Mutations in a minibinder against phosphohistidine phosphatase SixA

The starting design is a 79-residue minibinder that lays two helices against phosphohistidine phosphatase SixA from an unclassified Candidatus Melainabacteria. All structures and outcomes here are computed predictions, plausible but untested by experiment.

Target sequence: MQEIFILRHGHAEDNEGSTVKNDFDRKLTEEGKEKIRKISLFLNKLEEEIELVISSPYIRAKETAEILISNLTPKPNLKIEEFLSSGASCKEIVKGLMPYLSLKKVLLVGHAPDLSTFLGKLIGAEHVKLKKGALAKIELNNSIELSGELAWLITPKVVKEFKLKEKAVIKGI

Starting binder sequence: MSREEIFEKLMAEYFLDMFEANRKVAKKYDEEKISDEIADAFAELRRFFRENNASFDEVRRYYLFLKRRFLRRVKRGNR

Structure prediction before any mutation:
Amino acid sequence: MQEIFILRHGHAEDNEGSTVKNDFDRKLTEEGKEKIRKISLFLNKLEEEIELVISSPYIRAKETAEILISNLTPKPNLKIEEFLSSGASCKEIVKGLMPYLSLKKVLLVGHAPDLSTFLGKLIGAEHVKLKKGALAKIELNNSIELSGELAWLITPKVVKEFKLKEKAVIKGI
Amino acid sequence: MSREEIFEKLMAEYFLDMFEANRKVAKKYDEEKISDEIADAFAELRRFFRENNASFDEVRRYYLFLKRRFLRRVKRGNR
Repeated sequence: MQEIFILRHGHAEDNEGSTVKNDFDRKLTEEGKEKIRKISLFLNKLEEEIELVISSPYIRAKETAEILISNLTPKPNLKIEEFLSSGASCKEIVKGLMPYLSLKKVLLVGHAPDLSTFLGKLIGAEHVKLKKGALAKIELNNSIELSGELAWLITPKVVKEFKLKEKAVIKGI
Repeated sequence: MSREEIFEKLMAEYFLDMFEANRKVAKKYDEEKISDEIADAFAELRRFFRENNASFDEVRRYYLFLKRRFLRRVKRGNR
């Protein structure tokens, strides 16, 4: 059974308060980074072994993916793909994802409303909303038509209710 | 395993169980709102465990109460 994980990038600096005026270059806030770290540790707690993280090239998505890579055990591989860029159509996401569907556990990092629309397509739901840092797990029923069922959805609020084990450090402390 | 370690494993198992039950009954709902309601239920479960020095049988029974309450809310949201 193939599983897709959909993560909307963490909280980022807005244009009004940022020294960076290019949307592409907007970075995560420190609070945004910490919430993504906790999401990563929660995935470890659920024993979800992600094989590949595919990220939008936008800086806030790349930073989100990098935090995942550094905190997940085992460490997933990383790909940067234009089909997850802000403004990507659902058709572009579907088409770009197809080469990766031989993998069992793939995590996508991207933007709203793009990922919300894609999630709605996967599960046959209307008006799906993903807040920043929300992570959905989908179990695929049919990889040809790219349809499945929502296994769970977490937010930083959900994760906060669980005790999270820090990544083990065998050599050093 | 310590008592606290056992409780934390149960929390994760119950999280997965509650979402599995949600998947079986939900038709139309706000996914973010449902996730927030689950967070609140697990905050209640943790508080119950801590404040009552509860046995794991008591924890399980309280979880089943929280799960039933949650599922009633999901079913009302389908209407």

On the binder's first helix, Phe15 sits in a hydrophobic patch formed by target Phe42, Leu46, Trp152, Ile154, Val158 and Phe162, while Arg23 pairs with target Glu139 and Glu149. The second helix runs from target Lys131 past Leu153 and Lys157 to Glu161. Each mutant is made from the template, meaning the best design so far.

The first mutant changes binder Phe15 to Arg and Ala43 to Leu. Phe15 fills the hydrophobic patch, and Ala43 touches target Glu161. Compared with the template, its predicted binding is far worse, and neither mutation is kept. The model cannot place this binder reliably. Burying a charge among nonpolar side chains is a likely cause, although the two mutations are not separated.

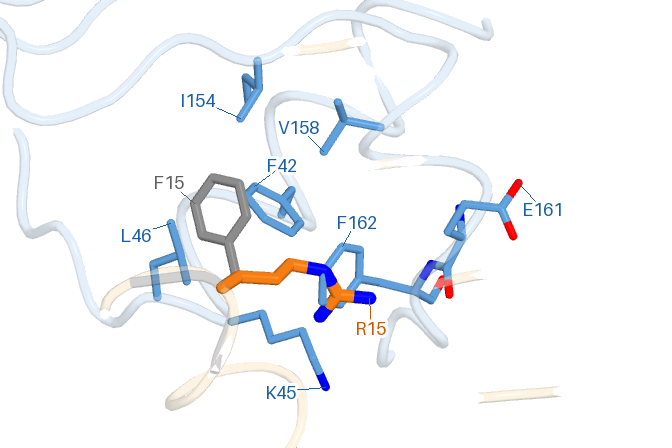
Phe15 to Arg, laid onto the earlier pose, with the old side chain gray, the new one orange and target residues, including Phe42, Leu46 and Val158, blue. Throughout, dashed lines are the polar contacts of just the one model drawn; a bond that most other predictions lack is treated as absent in the text.

Binder Phe19, which lies against target Trp152 and Leu153, is mutated to Ser. The model estimates that this boosts binding, and the mutant becomes the template. Ser19 touches only Trp152. Binder Ser35 trades its hydrogen bond to the target Leu153 backbone for one to Thr155, and binder Asp36 gains a salt bridge with target Lys157. Removing the ring may let the helices settle more comfortably.

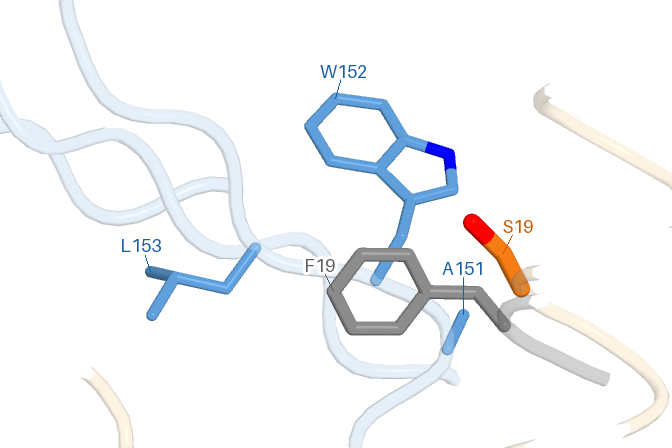
Phe19 to Ser, with target Ala151, Trp152 and Leu153.

Binder Phe42 to Ser replaces a ring that rests on target Phe162. The resulting interface is predicted to be much less stable, so the template stands. No dependable pose emerges, which suggests that a small polar residue cannot supply the nonpolar cover that Phe162 needs.

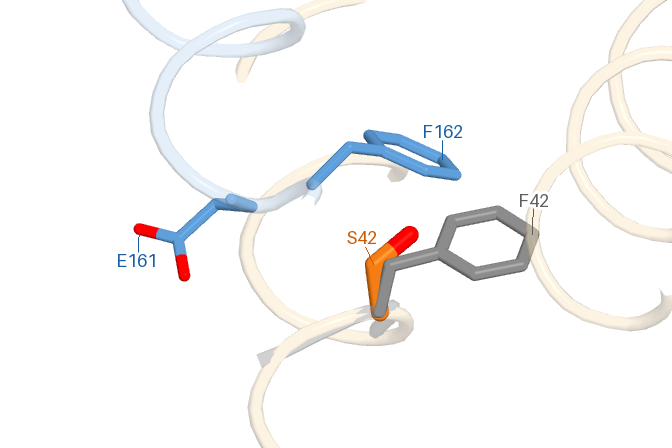
Binder Phe42 to Ser, with target Glu161 and Phe162.

Binder Glu32 to Asp shortens a side chain that forms a salt bridge with target Lys131. The modelled grip neither tightens nor loosens appreciably, and Glu32 stays. Asp32 pairs with both target Lys129 and Lys131. Either acid seems to suit these lysines, perhaps because an extra salt bridge competing with water is worth little.

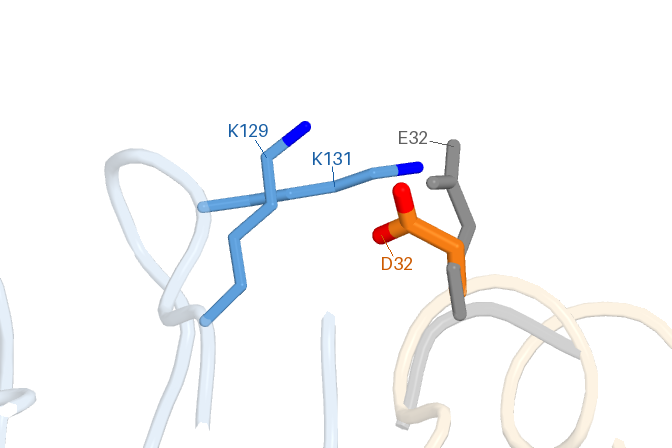
Glu32 to Asp, with target Lys129 and Lys131.

Binder Glu31 to Pro alters the start of the second helix, where Glu31 hydrogen-bonds to the target Leu130 backbone and touches Leu130 and Leu153. Predicted binding is better than the template's, and Pro31 is carried forward. Its ring lies against target Leu150 and Leu153, and binder Ser35 regains its bond to the Leu153 backbone. Proline fits well in the first turn of a helix, so it may steady this end while giving the leucines a nonpolar partner.

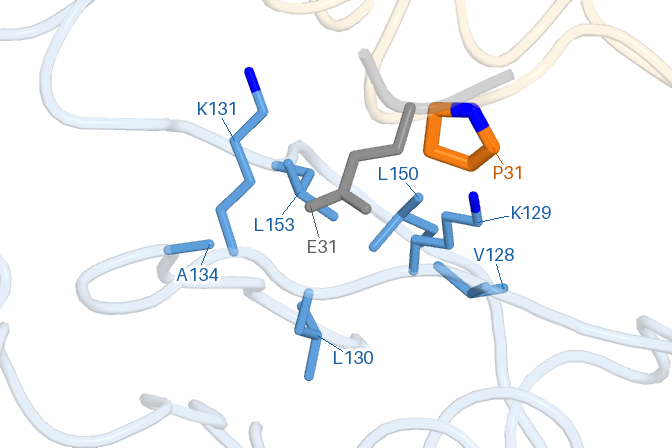
Glu31 to Pro, with target residues including Leu130, Leu150 and Leu153.

The next mutant combines binder Glu32 to Asp with Ser35 to Thr. Glu32 pairs with target Lys131, while Ser35 hydrogen-bonds to target Leu153 and Thr155. By the model's estimate binding improves, and both mutations enter the template. Asp32 keeps the salt bridge, and Thr35 keeps the Leu153 backbone bond while touching target Thr155 and Val158. Binder Asn22 also reaches target Leu150, and binder Asp30 bonds to the target Lys129 backbone. Since Asp32 alone makes little difference in an earlier template, threonine's added methyl group is the likelier contributor, though it is not tested alone.

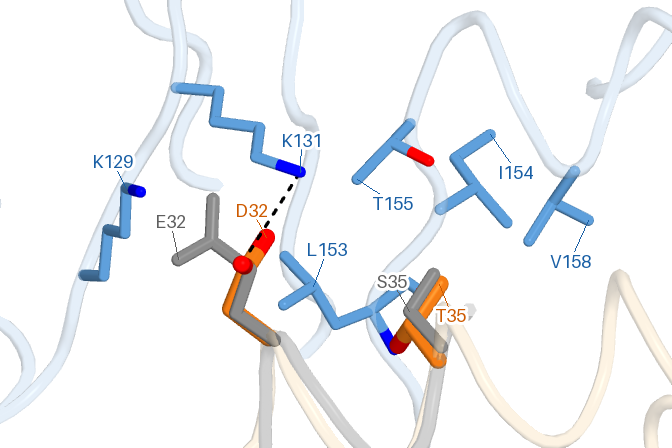
Ser35 to Thr and Glu32 to Asp, with target residues including Lys131, Leu153 and Val158.

Binder Asn22, now touching target Leu150, is mutated to Val. The modelled interface is less stable, and Asn22 is retained. Val22 finds no lasting partner, and binder Asp30 loses its bond to target Lys129. Although valine is more hydrophobic, its short, branched shape may be unable to reach the leucine.

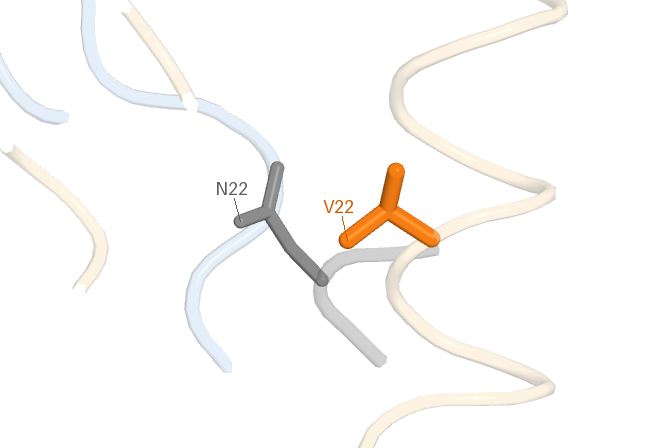
Asn22 to Val, with the old binder laid onto the new pose and no target residue near enough to draw.

Binder Ala26 to Val enlarges a loop residue that only grazes target Ile123, Ala125 and Leu150. The predicted grip loosens, so the mutation is dropped. Val26 makes no persistent contact, binder Asn22 leaves target Leu150, and binder Phe15 shifts from target Val158 toward Phe162. The extra bulk may nudge the binder out of position.

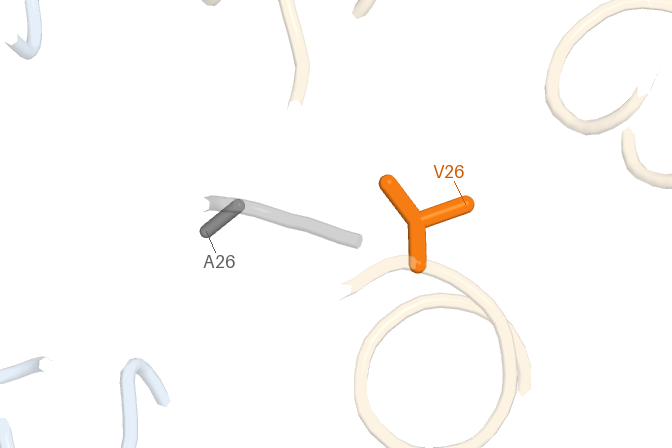
Ala26 to Val, with the old binder laid onto the new pose and no target residue in range.

Binder Arg47 to Lys exchanges basic residues at a second-helix position with no regular partner on the target. Computed binding is judged about equivalent, and the template is unchanged. Lys47 also stays clear of the target, which probably explains why the swap matters so little.

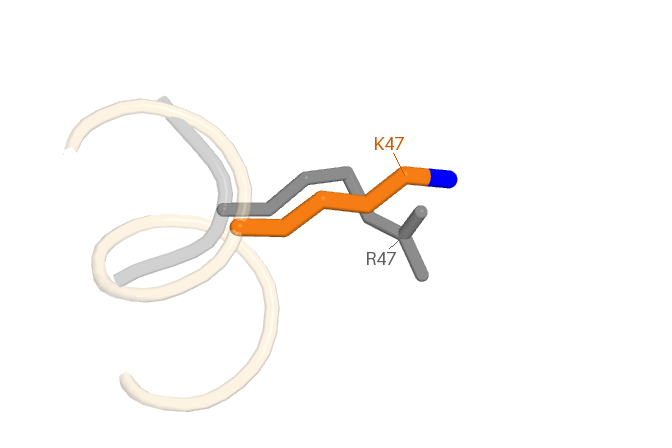
Arg47 to Lys, with no target residue near enough to draw.

Binder Lys33 to Glu reverses the charge of another second-helix residue that makes no sustained target contact. The model estimates that this greatly diminishes binding, and Lys33 stays. Glu33 has no partner on the target either, while binder Met11, Asn22 and Arg23 lose contact with target Glu161, Leu150 and Ala151, respectively. The contacts do not readily explain so large an effect. One possibility is repulsion within the binder, where Asp30, Asp32 and Asp36 already cluster.

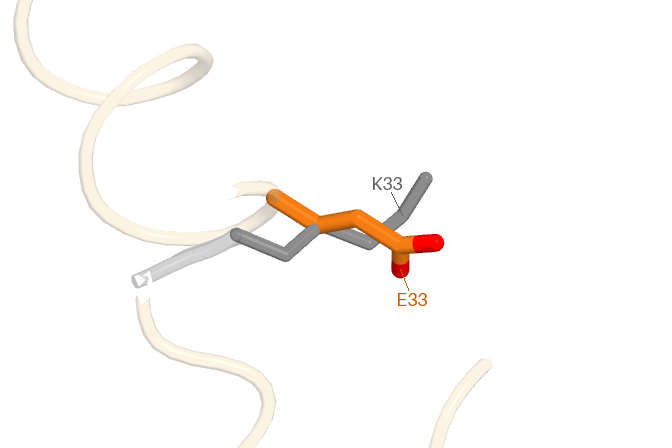
Lys33 to Glu, with no target residue in range.

Binder Phe42 to Tyr adds a hydroxyl to the ring lying against target Glu161 and Phe162. The interface is expected to be far less stable, and the mutation is discarded. Tyr42 touches the same residues, but binder Met11, Asn22 and Arg23 again lose their contacts with target Glu161, Leu150 and Ala151. Taken with the serine mutant, this suggests that the position tolerates a polar group poorly.

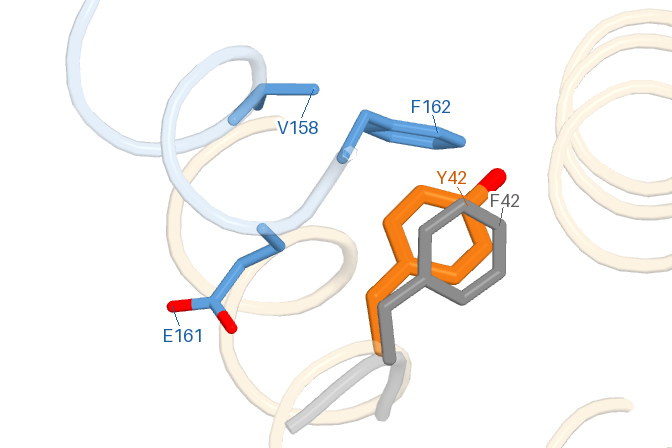
Binder Phe42 to Tyr, with target Val158, Glu161 and Phe162.

Binder Met11 to Ala trims a side chain that also touches target Glu161 and Phe162. The computed grip is about as firm as before, and the template keeps Met11. Ala11 still meets Phe162, and binder Ala43 picks up Glu161, so methionine's length appears dispensable.

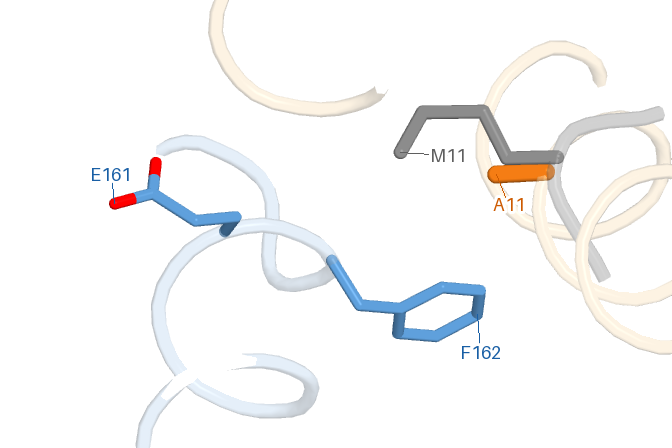
Met11 to Ala, with target Glu161 and Phe162.

Another mutant carries binder Asp40 to Glu, Phe42 to Tyr and Ala43 to Glu. Asp40 forms a salt bridge with target Lys157, Phe42 rests on target Glu161 and Phe162, and Ala43 just brushes Glu161. Against the template, predicted binding is far worse, and none of the three is kept. The model finds no convincing placement. Tyr42 is already damaging alone and could account for this. Glu43 might also repel target Glu161, but neither glutamate's effect is isolated.

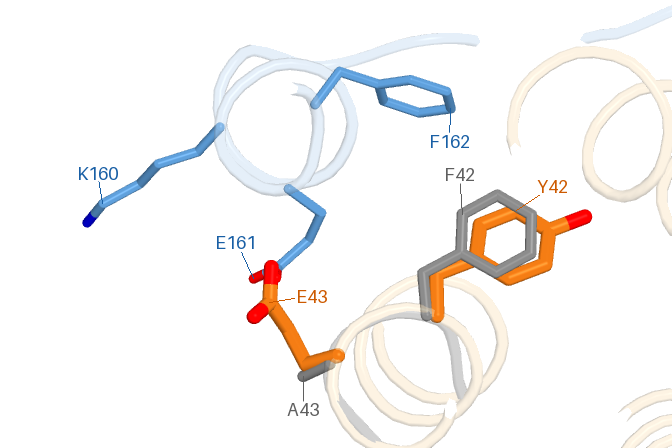
Binder Phe42 to Tyr and Ala43 to Glu, laid onto the earlier pose, with target Lys160, Glu161 and Phe162.

Binder Glu4 to Asp, Ala12 to Phe and Phe42 to Leu are made together. Glu4 has no stable target contact, Ala12 touches target Lys45, and Phe42 meets target Glu161 and Phe162. The model estimates stronger binding, and this mutant becomes the template. Phe12 reaches target Phe42, Lys45 and Phe162, Leu42 still covers Phe162, and Asp4 stays off the interface. Binder Phe15 gives up target Leu46. The new ring plausibly extends the hydrophobic contact while leucine keeps position 42 nonpolar, but no single mutation can be credited.

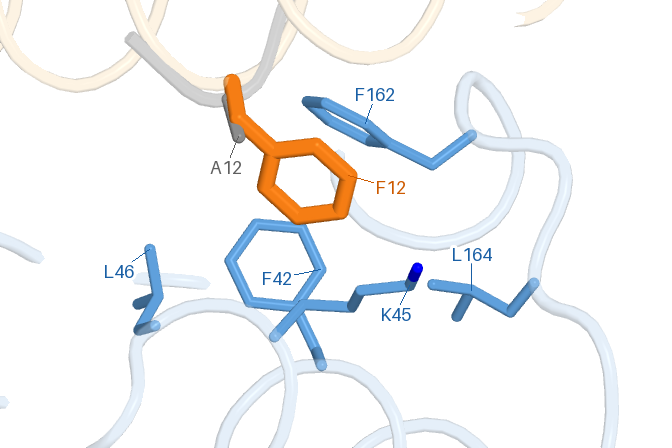
Ala12 to Phe, with target Phe42, Lys45, Leu46, Phe162 and Leu164.

Binder Tyr29 to Val and Phe49 to Tyr alter a loop residue and a second-helix residue, neither in consistent contact with the target. The modelled interface is about as stable as before, and the template stands. Neither new residue engages the target, which probably explains the result. Target Leu46 merely exchanges binder Leu16 for Phe12 as its partner.

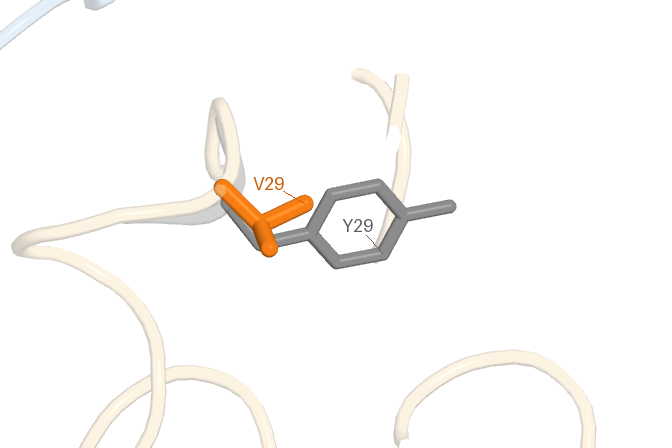
Tyr29 to Val, with no target residue near enough to draw.

The best design overall carries Glu4 to Asp, Ala12 to Phe, Phe19 to Ser, Glu31 to Pro, Glu32 to Asp, Ser35 to Thr and Phe42 to Leu. It is predicted to bind far better than the starting design, and its interface is modelled with confidence.

Final binder sequence: MSRDEIFEKLMFEYFLDMSEANRKVAKKYDPDKITDEIADALAELRRFFRENNASFDEVRRYYLFLKRRFLRRVKRGNR

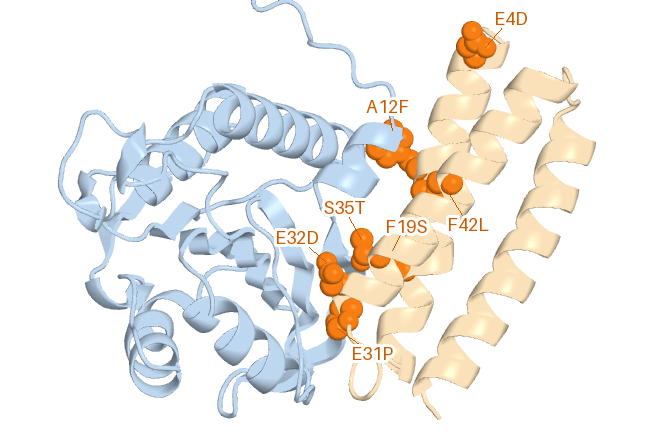
The final complex, with the target pale blue, the binder pale orange and side chains that differ from the start as orange spheres.

The predictions favor a binder that covers the patch around target Phe42, Val158 and Phe162 with nonpolar side chains, here aromatic rings at binder positions 12 and 15 and Leu or Phe at 42. Along the target strand from Leu150 to Ile154, they favor compact binder residues: Ser19, Asn22, Ala26, Pro31 at the helix start, and Thr35 with its hydrogen bond to the target Leu153 backbone. Complementary charges surround these contacts, with binder Arg23 facing target Glu139 and Glu149, and acids at binder positions 32, 36 and 40 facing target Lys131 and Lys157.

The predictions disfavor a hydroxyl-bearing residue at binder position 42, valine at 22 or 26, the bulky Phe at 19 and probably a charge at 15. They also disfavor Glu at 33, so even a position with no steady hold on the target needs care when its charge is reversed.